One phenylalanine stands out on our target, Protein UXT: the starting binder, an 82-residue miniprotein, gathers side chains from two strands and a helix around it.

Here is the target: MATPPKRRALDTVGEKVLRYEAFISDVLQRDLQKVLDHRDKVYEQLSVYLQLRNVIERLQETNHSELYMQVDLGCNFFVDTMVPDTSRIYVALGYGFFLELTLAEALKFIDRKSSLLTELSDSLTKDSMNIKANIHMMLEGLRELQGLQNFPEPSPH

And here is the starting binder: QALYLEVEAFIEEHPPILDGAEEVRIYAVENPDVSRAQADRFARRIYRAFQRRFPNARMRALRDPDGNPFLDIQLGRARRSQ

Structure prediction before any mutation:
């Protein structure tokens, strides 16, 4: 029972199983969910910018020019008339303030923002894959420990 | 709301829109849920955000020919090497 080596080496298989389970559930799975939730929000934002891009491209094709858009995080997208014949779009800054852009300026803004959101999405995907790989390794370790409880490892020859 | 969560970041992140521009217009539409004090504070946030990018920026409150109020921000030379 009392052996001279380090305390860590004295853990029972049951104690190691509990530590593995706690780490998987309390740390790794929570961290994975946070990353996936963040990526979902990024996808919602990207969807809004892509819808705006489509609207602006259509306006350029038809020479329509009456546009008012209210943009938020995954909420309603509005097209309204502000000026009967204009190549301008208005970006809500909040508190009733709207930045006036030409259609070309708006497309540059959308392309830049879409690129940044895509880069962030790719980074979050990579983070999720790393966490999933760690969960997979811990689950394999847990299976081996549980095998030792039920079917002790055979002696190597 | 996505577009105005951080007005400072919006202005700093979009140099291509603002490169070569001499002025911008920011229309101010009456919003009954926003007090005059809140609107004044936000207008000053907007101006300060432009001043970080364009140190010589000047802002004026004007009206277009149809009477619509807007902030006219004359940009001047941008600060790029920071």
């Amino acid at each position: 029972m009392a052996t001279p080596p380090k305390r860590r080496a004295l853990d029972t298989v049951g104690e190691k199983v509990l530590r593995y389970e706690a780490f998987i559930s309390d740390v790794l799975q929570r961290d994975l969910q946070k990353v996936l939730d963040h990526r979902d929000k990024v996808y919602e934002q990207l969807s809004v910018y892509l819808q705006l891009r489509n609207v602006i491209e259509r306006l350029q094709e038809t020479n329509h020019s009456e546009l008012y858009m209210q943009v938020d995080l995954g909420c309603n997208f509005f097209v309204d008339t502000m000026v009967p014949d204009t190549s301008r779009i208005y970006v809500a800054l909040g508190y009733g303030f709207f930045l006036e852009l030409t259609l070309a300026e708006a497309l540059k803004f959308i392309d830049r923002k879409s690129s940044l959101l895509t880069e962030l999405s790719d980074s979050l995907t990579k983070d999720s894959m790393n966490i999933k790989a760690n969960i997979h390794m811990m689950l394999e370790g847990l299976r081996e420990l549980q095998g030792l409880q039920n079917f002790p490892e055979p002696s190597p020859h | 709301q996505a577009l105005y969560l951080e007005v400072e970041a919006f202005i700093e992140e979009h140099p291509p829109i603002l490169d070569g521009a001499e002025e911008v217009r920011i229309y101010a539409v009456e919003n009954p849920d926003v007090s005059r004090a809140q609107a004044d504070r936000f207008a000053r946030r907007i101006y300060r955000a432009f001043q970080r990018r364009f140190p010589n920026a000047r802002m004026r409150a004007l009206r277009d020919p149809d009477g619509n109020p807007f902030l006219d921000i004359q940009l001047g030379r941008a600060r790029r090497s920071q």

That phenylalanine is target F97, and around it sit binder I26, A28, A39, F42, A43, I46 and L71. The binder's first strand pairs with the target backbone at F98 and E100, while its first helix rests against target F109. Every structure and binding effect we will discuss is computed, not measured. Each variant applies its swaps to the best design so far.

## Variant 1

We begin with Q1A/I17F/V34R/F42N, and the prediction, in brief, is a setback. Binder Q1 had no lasting partner, but I17 lay against target E105 and F109, V34 against Y95, and F42 against L93, G94, Y95 and F97. The variant cannot be placed reliably, so its contacts are unknown. Polar asparagine may suit that largely hydrophobic patch poorly, though any of the swaps could contribute.

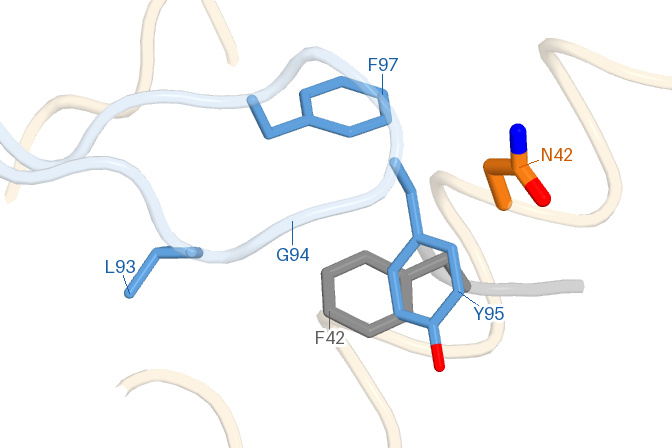
F42N beside target L93, G94, Y95 and F97, with the old side chain gray, the new one orange and the target blue. Only one of the repeated predictions is pictured each time, with dashes for its possible hydrogen bonds; the text counts only contacts that most of the models share.

## Variant 2

If the binder takes I17F/V34S/F42Y/L71G, the complex is predicted to form far less readily. Three of those contact positions change again, along with L71, which met target F97 from the third strand. No dependable structure emerges. Glycine may leave a hole beside F97 and loosen the strand, but its effect is not isolated.

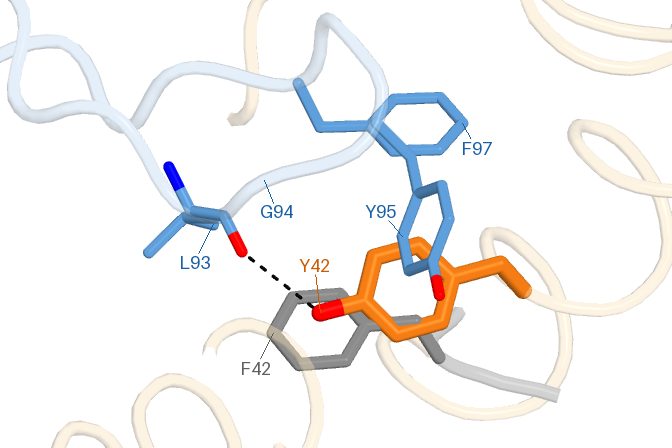
F42Y with target L93, G94, Y95 and F97.

## Variant 3

Next, A2R/E13Q/A28E/A39N and its computed consequence for complex formation: a large loss. Binder E13 had a salt bridge to target K113, which neutral glutamine cannot keep, and A28 and A39 both touched target F97. The new arrangement is uncertain, but larger, polar groups plausibly fit badly against that ring.

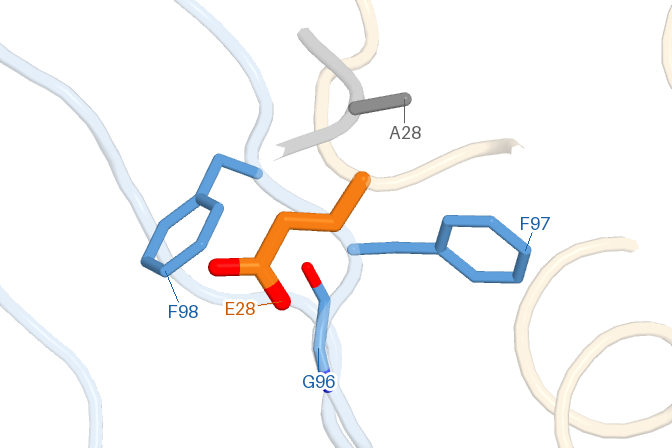
A28E near target G96, F97 and F98.

## Variant 4

After A2L/I26V, predicted affinity is about the same. Loop position 2 still has no regular partner. On the first strand, the shorter valine keeps target F97 and L99 but lets go of L93 and F98, while binder V24 picks up L99, perhaps compensating. We keep the starting design.

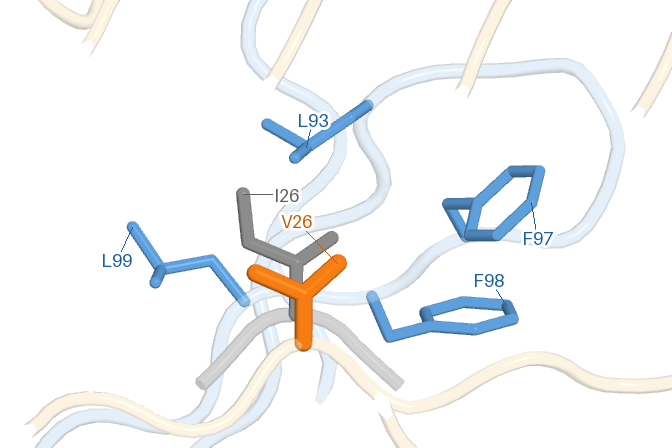
I26V among target L93, F97, F98 and L99.

## Variant 5

For A2L alone, the computed verdict is a neutral change. Neither alanine nor leucine settles against the target, so the extra hydrophobic surface seems to go unused in this arrangement.

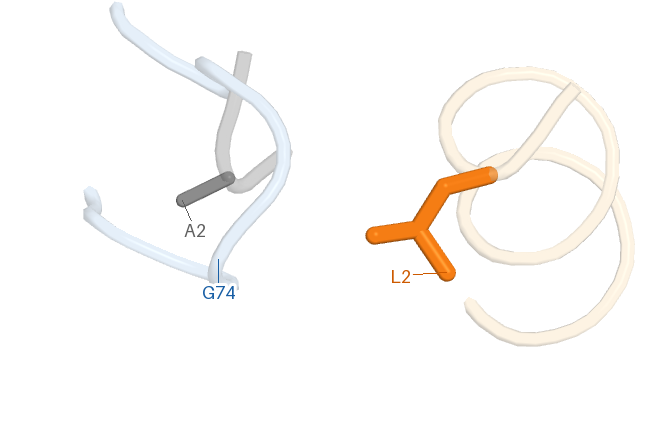
A2L near target G74, with the old binder overlaid on the new pose.

## Variant 6

With Y27E/V34Y, we expect the complex to form less readily. Binder Y27 leaned on target Y90 and made a backbone hydrogen bond with F98, while V34 touched Y95. Glutamate could keep that bond but lacks the aromatic ring. Without a trustworthy structure, we cannot say whether this or the added bulk at 34 matters more.

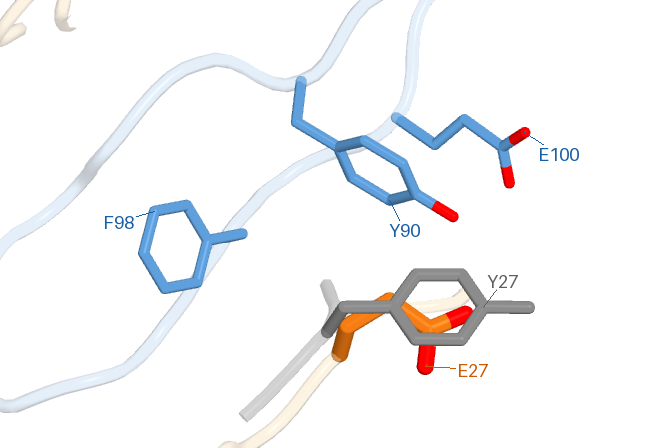
Y27E with target Y90, F98 and E100.

## Variant 7

Now F42L/L71F, and its modelled effect on binding: a loss. Both positions bordered target F97, and both stay hydrophobic, yet the binder finds no convincing placement. That suggests shape matters here, and that a ring removed from the helix cannot simply be supplied from the strand.

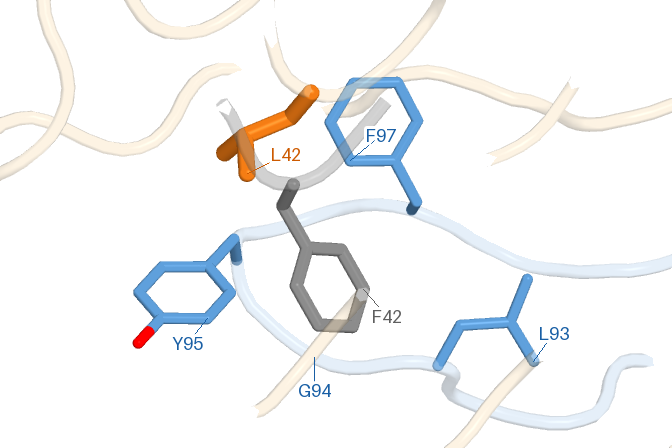
F42L beside target L93, G94, Y95 and F97.

## Variant 8

Following Q1G, computed affinity is essentially unchanged. The terminal glutamine had no stable contact, and glycine only grazes target G74, so little appears to be given up or gained.

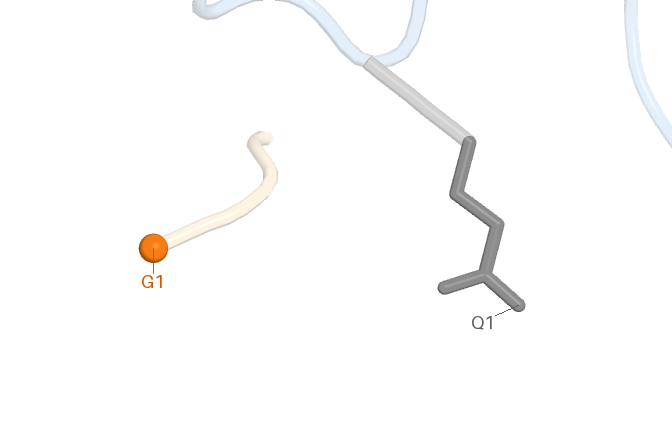
Q1G, with the old binder overlaid on the new pose and no target residue near enough to draw.

## Variant 9

Y4R/I17V comes out neutral in the prediction. Loop residue 4 loses its contact with target G94. On the first helix, valine keeps target F109 and trades E105 for L101. Binder P16 also meets target R112, and binder V24 meets L99, so the gains may offset the losses.

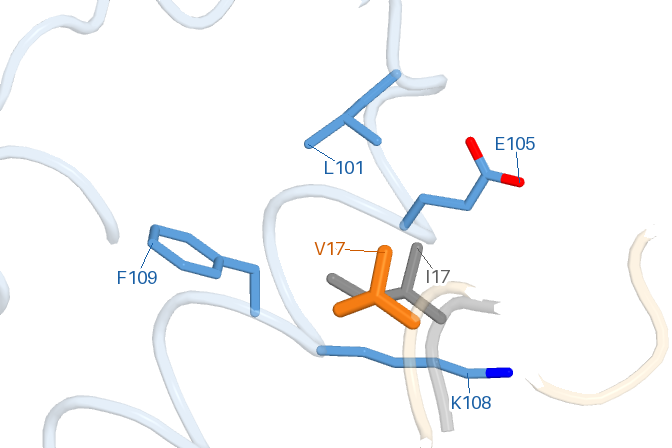
I17V with target L101, E105, K108 and F109.

## Variant 10

If we make L3S/Y4I/E13D/A39L, the complex is expected to form less readily. The original residues engaged target Y49, G94, K113 and F97, respectively. Serine offers less hydrophobic surface, aspartate has a shorter reach, and leucine could crowd F97. These remain possibilities, because the variant's placement is unresolved.

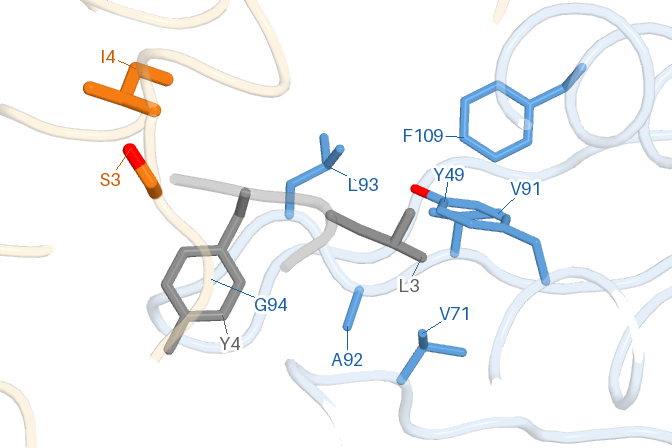
L3S/Y4I laid onto the earlier pose, with target residues including Y49, L93 and G94.

## Variant 11

Take I26V by itself, and its predicted consequence: no real difference. Valine again holds target F97 and L99 while releasing L93 and F98. Binder V24 reaches target L99, and binder Q38 reaches Y95. The missing methyl group seems dispensable, and the starting binder is still the best design so far.

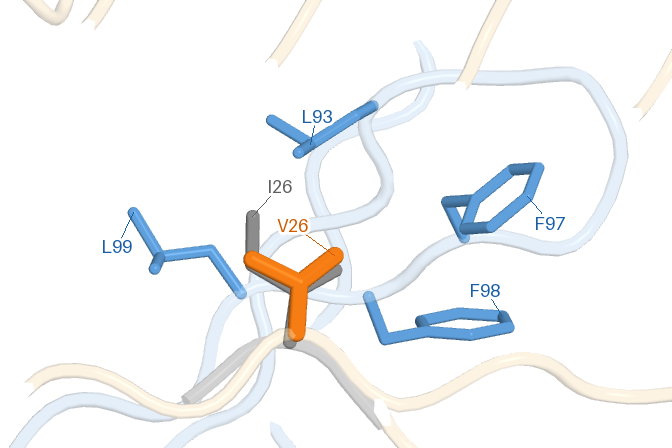
I26V beside target L93, F97, F98 and L99.

## Variant 12

After A2L/H14F/I26V/V29A, predicted affinity is higher. On the first helix, H14 touched only target F109, whereas phenylalanine also reaches V91, L93 and L99, a hydrophobic patch suited to its nonpolar ring. V26 holds target F97 and L99, and A29 preserves the backbone bond to G96 and the contact with F98.

The binder also shifts. Its L2 now meets target Y90, L3 touches I89 and forms a backbone bond with Y90, and L5 meets L52, while its F10 leaves L99 and F109. Since A2L/I26V was neutral, H14F is a tempting explanation, but we cannot separate it from V29A or a joint effect. All four swaps carry forward.

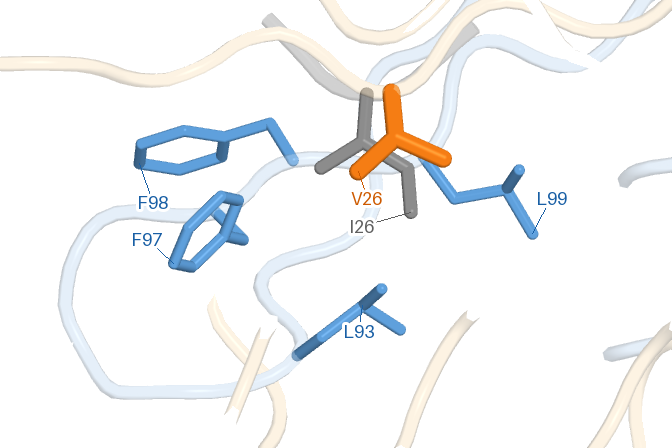
I26V, one of the four swaps, with target L93, F97, F98 and L99.

## Variant 13

The computed verdict on Y4I is an improvement. In the shifted complex, tyrosine lay against target Y90 and F98; isoleucine keeps only F98. Binder L3 gains target T86, I11 gains L93 and F14 gains L101, while the second helix sheds some contacts with G94, F97 and L93. Perhaps the smaller side chain lets the opening loop settle better. We keep this swap, which earlier belonged to a losing combination on a different background.

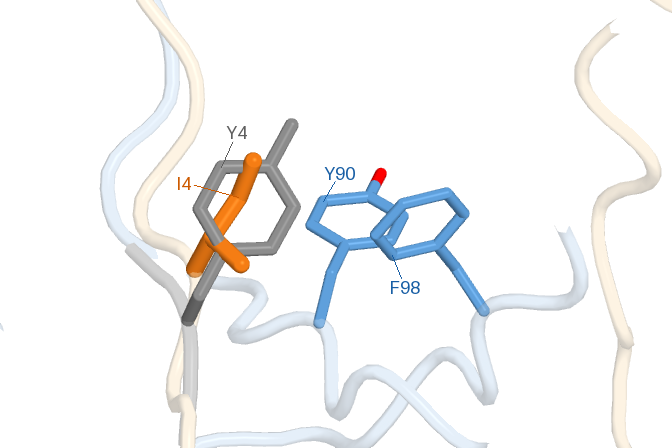
Y4I next to target Y90 and F98.

## Variant 14

With E6V, the complex is predicted to form about as readily. The loop glutamate only skimmed target G74, C75, N76 and A92, and valine just brushes N76 and F77. Neither seems to contribute much here, and E6 stays.

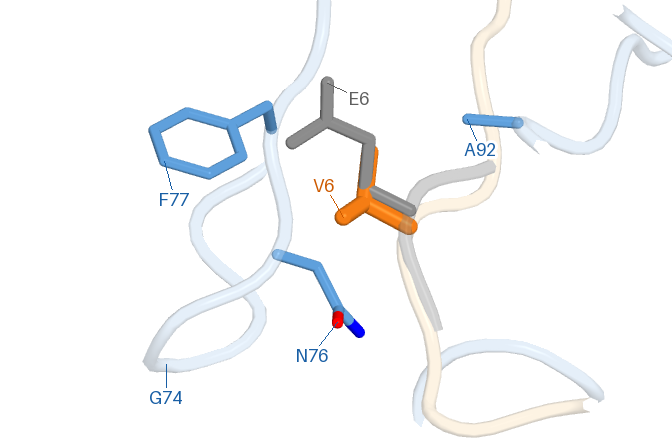
E6V near target G74, N76, F77 and A92.

## Variant 15

Now Q1G/I17A, and its modelled effect on complex formation: a gain. Position 1 goes from grazing target V83 to grazing the stretch from D80 to P84. On the first helix, alanine keeps target K108 and F109 but gives up E105 and R112. Binder L18 gains target L101, D19 makes a backbone hydrogen bond to K108, and A43 regains F97, though V7 leaves F109.

A small, helix-friendly alanine may let its neighbors approach. Q1G was neutral alone, but that was before the shift, so the credit remains shared. Both swaps carry forward.

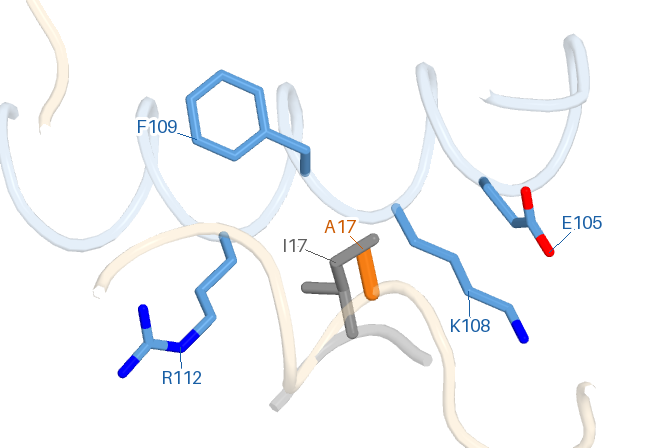
I17A with target E105, K108, F109 and R112.

## Variant 16

After L18Y, predicted affinity is far lower. Leucine, at the end of the first helix, rested on target L101 and E105; tyrosine meets L99 instead. Binder A17 loses target K108 and L3 loses T86, although R25 and A29 add packing against E100 and F98. The likely reading is that the long, rigid ring cannot fit leucine's place and disturbs the helix's seating. L18 stays.

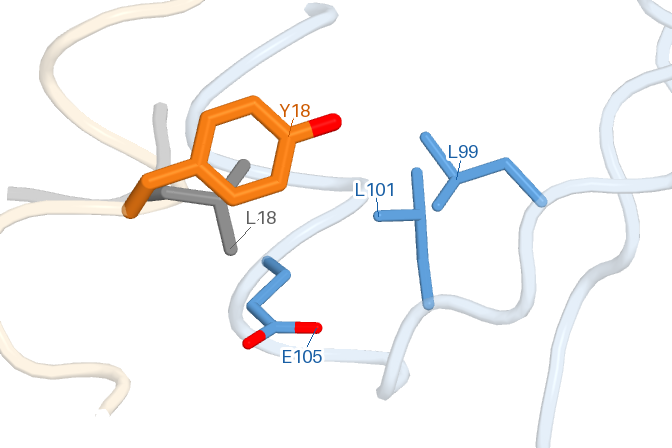
L18Y among target L99, L101 and E105.

## Variant 17

For V7F/P16R/R25H/A28V, the prediction is a large setback. Loop residue 7 loses target Y49 without finding another steady partner. Arginine at 16 still touches target R112, but now brings two positive charges together. H25 keeps the backbone bond to target E100 and adds another hydrogen bond, and V28 stays on F97.

Elsewhere, binder F10 and V24 gain contacts, while L3, A9 and A17 lose some. Charge repulsion and the lost loop contact are plausible causes, neither tested alone. None of these swaps is kept.

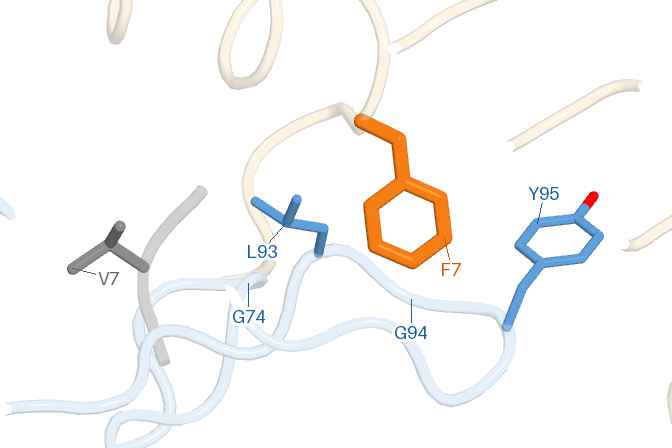
V7F with target G74, L93, G94 and Y95, the old binder overlaid on the new pose.

## What this target wants

The best design overall is variant 15, which carries Q1G/A2L/Y4I/H14F/I17A/I26V/V29A. It is predicted to bind far better than the start, with a confidently modelled interface.

Here is its sequence: GLLILEVEAFIEEFPPALDGAEEVRVYAAENPDVSRAQADRFARRIYRAFQRRFPNARMRALRDPDGNPFLDIQLGRARRSQ

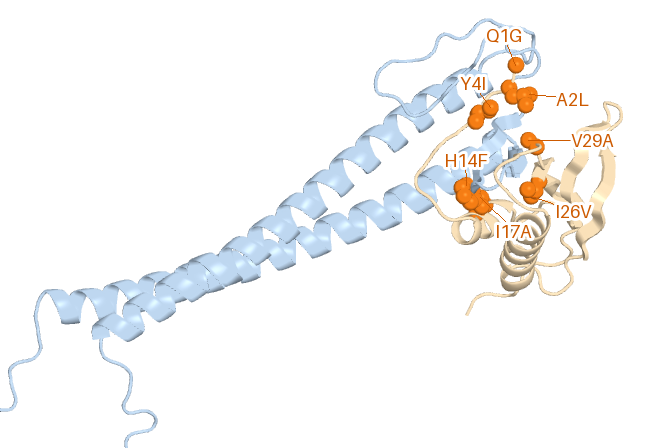
The whole final complex, with the target pale blue, the binder pale orange and side chains that differ from the start as orange spheres.

First, the predictions favor a fitted hydrophobic pocket around target F97: alanines at binder 28, 39 and 43, phenylalanine at 42, and aliphatic residues at 26, 46 and 71. Either isoleucine or valine serves at 26.

Second, they favor backbone pairing. Binder residues 25, 27 and 29 bond to target E100, F98 and G96, with the ring of Y27 against target Y90. Binder residues 3 to 5, all aliphatic, bond to target F78, Y90 and A92.

Third, they favor a closely seated first helix: phenylalanine at 14 facing target V91, L99, L101 and F109, a small residue at 17, leucine at 18, and glutamate at 13 opposite target K113.

The clearest thing to avoid is tyrosine at binder 18. On the weaker evidence of combined swaps, the predictions also discourage polar groups, holes or rearranged bulk around target F97, and a positive charge beside target R112.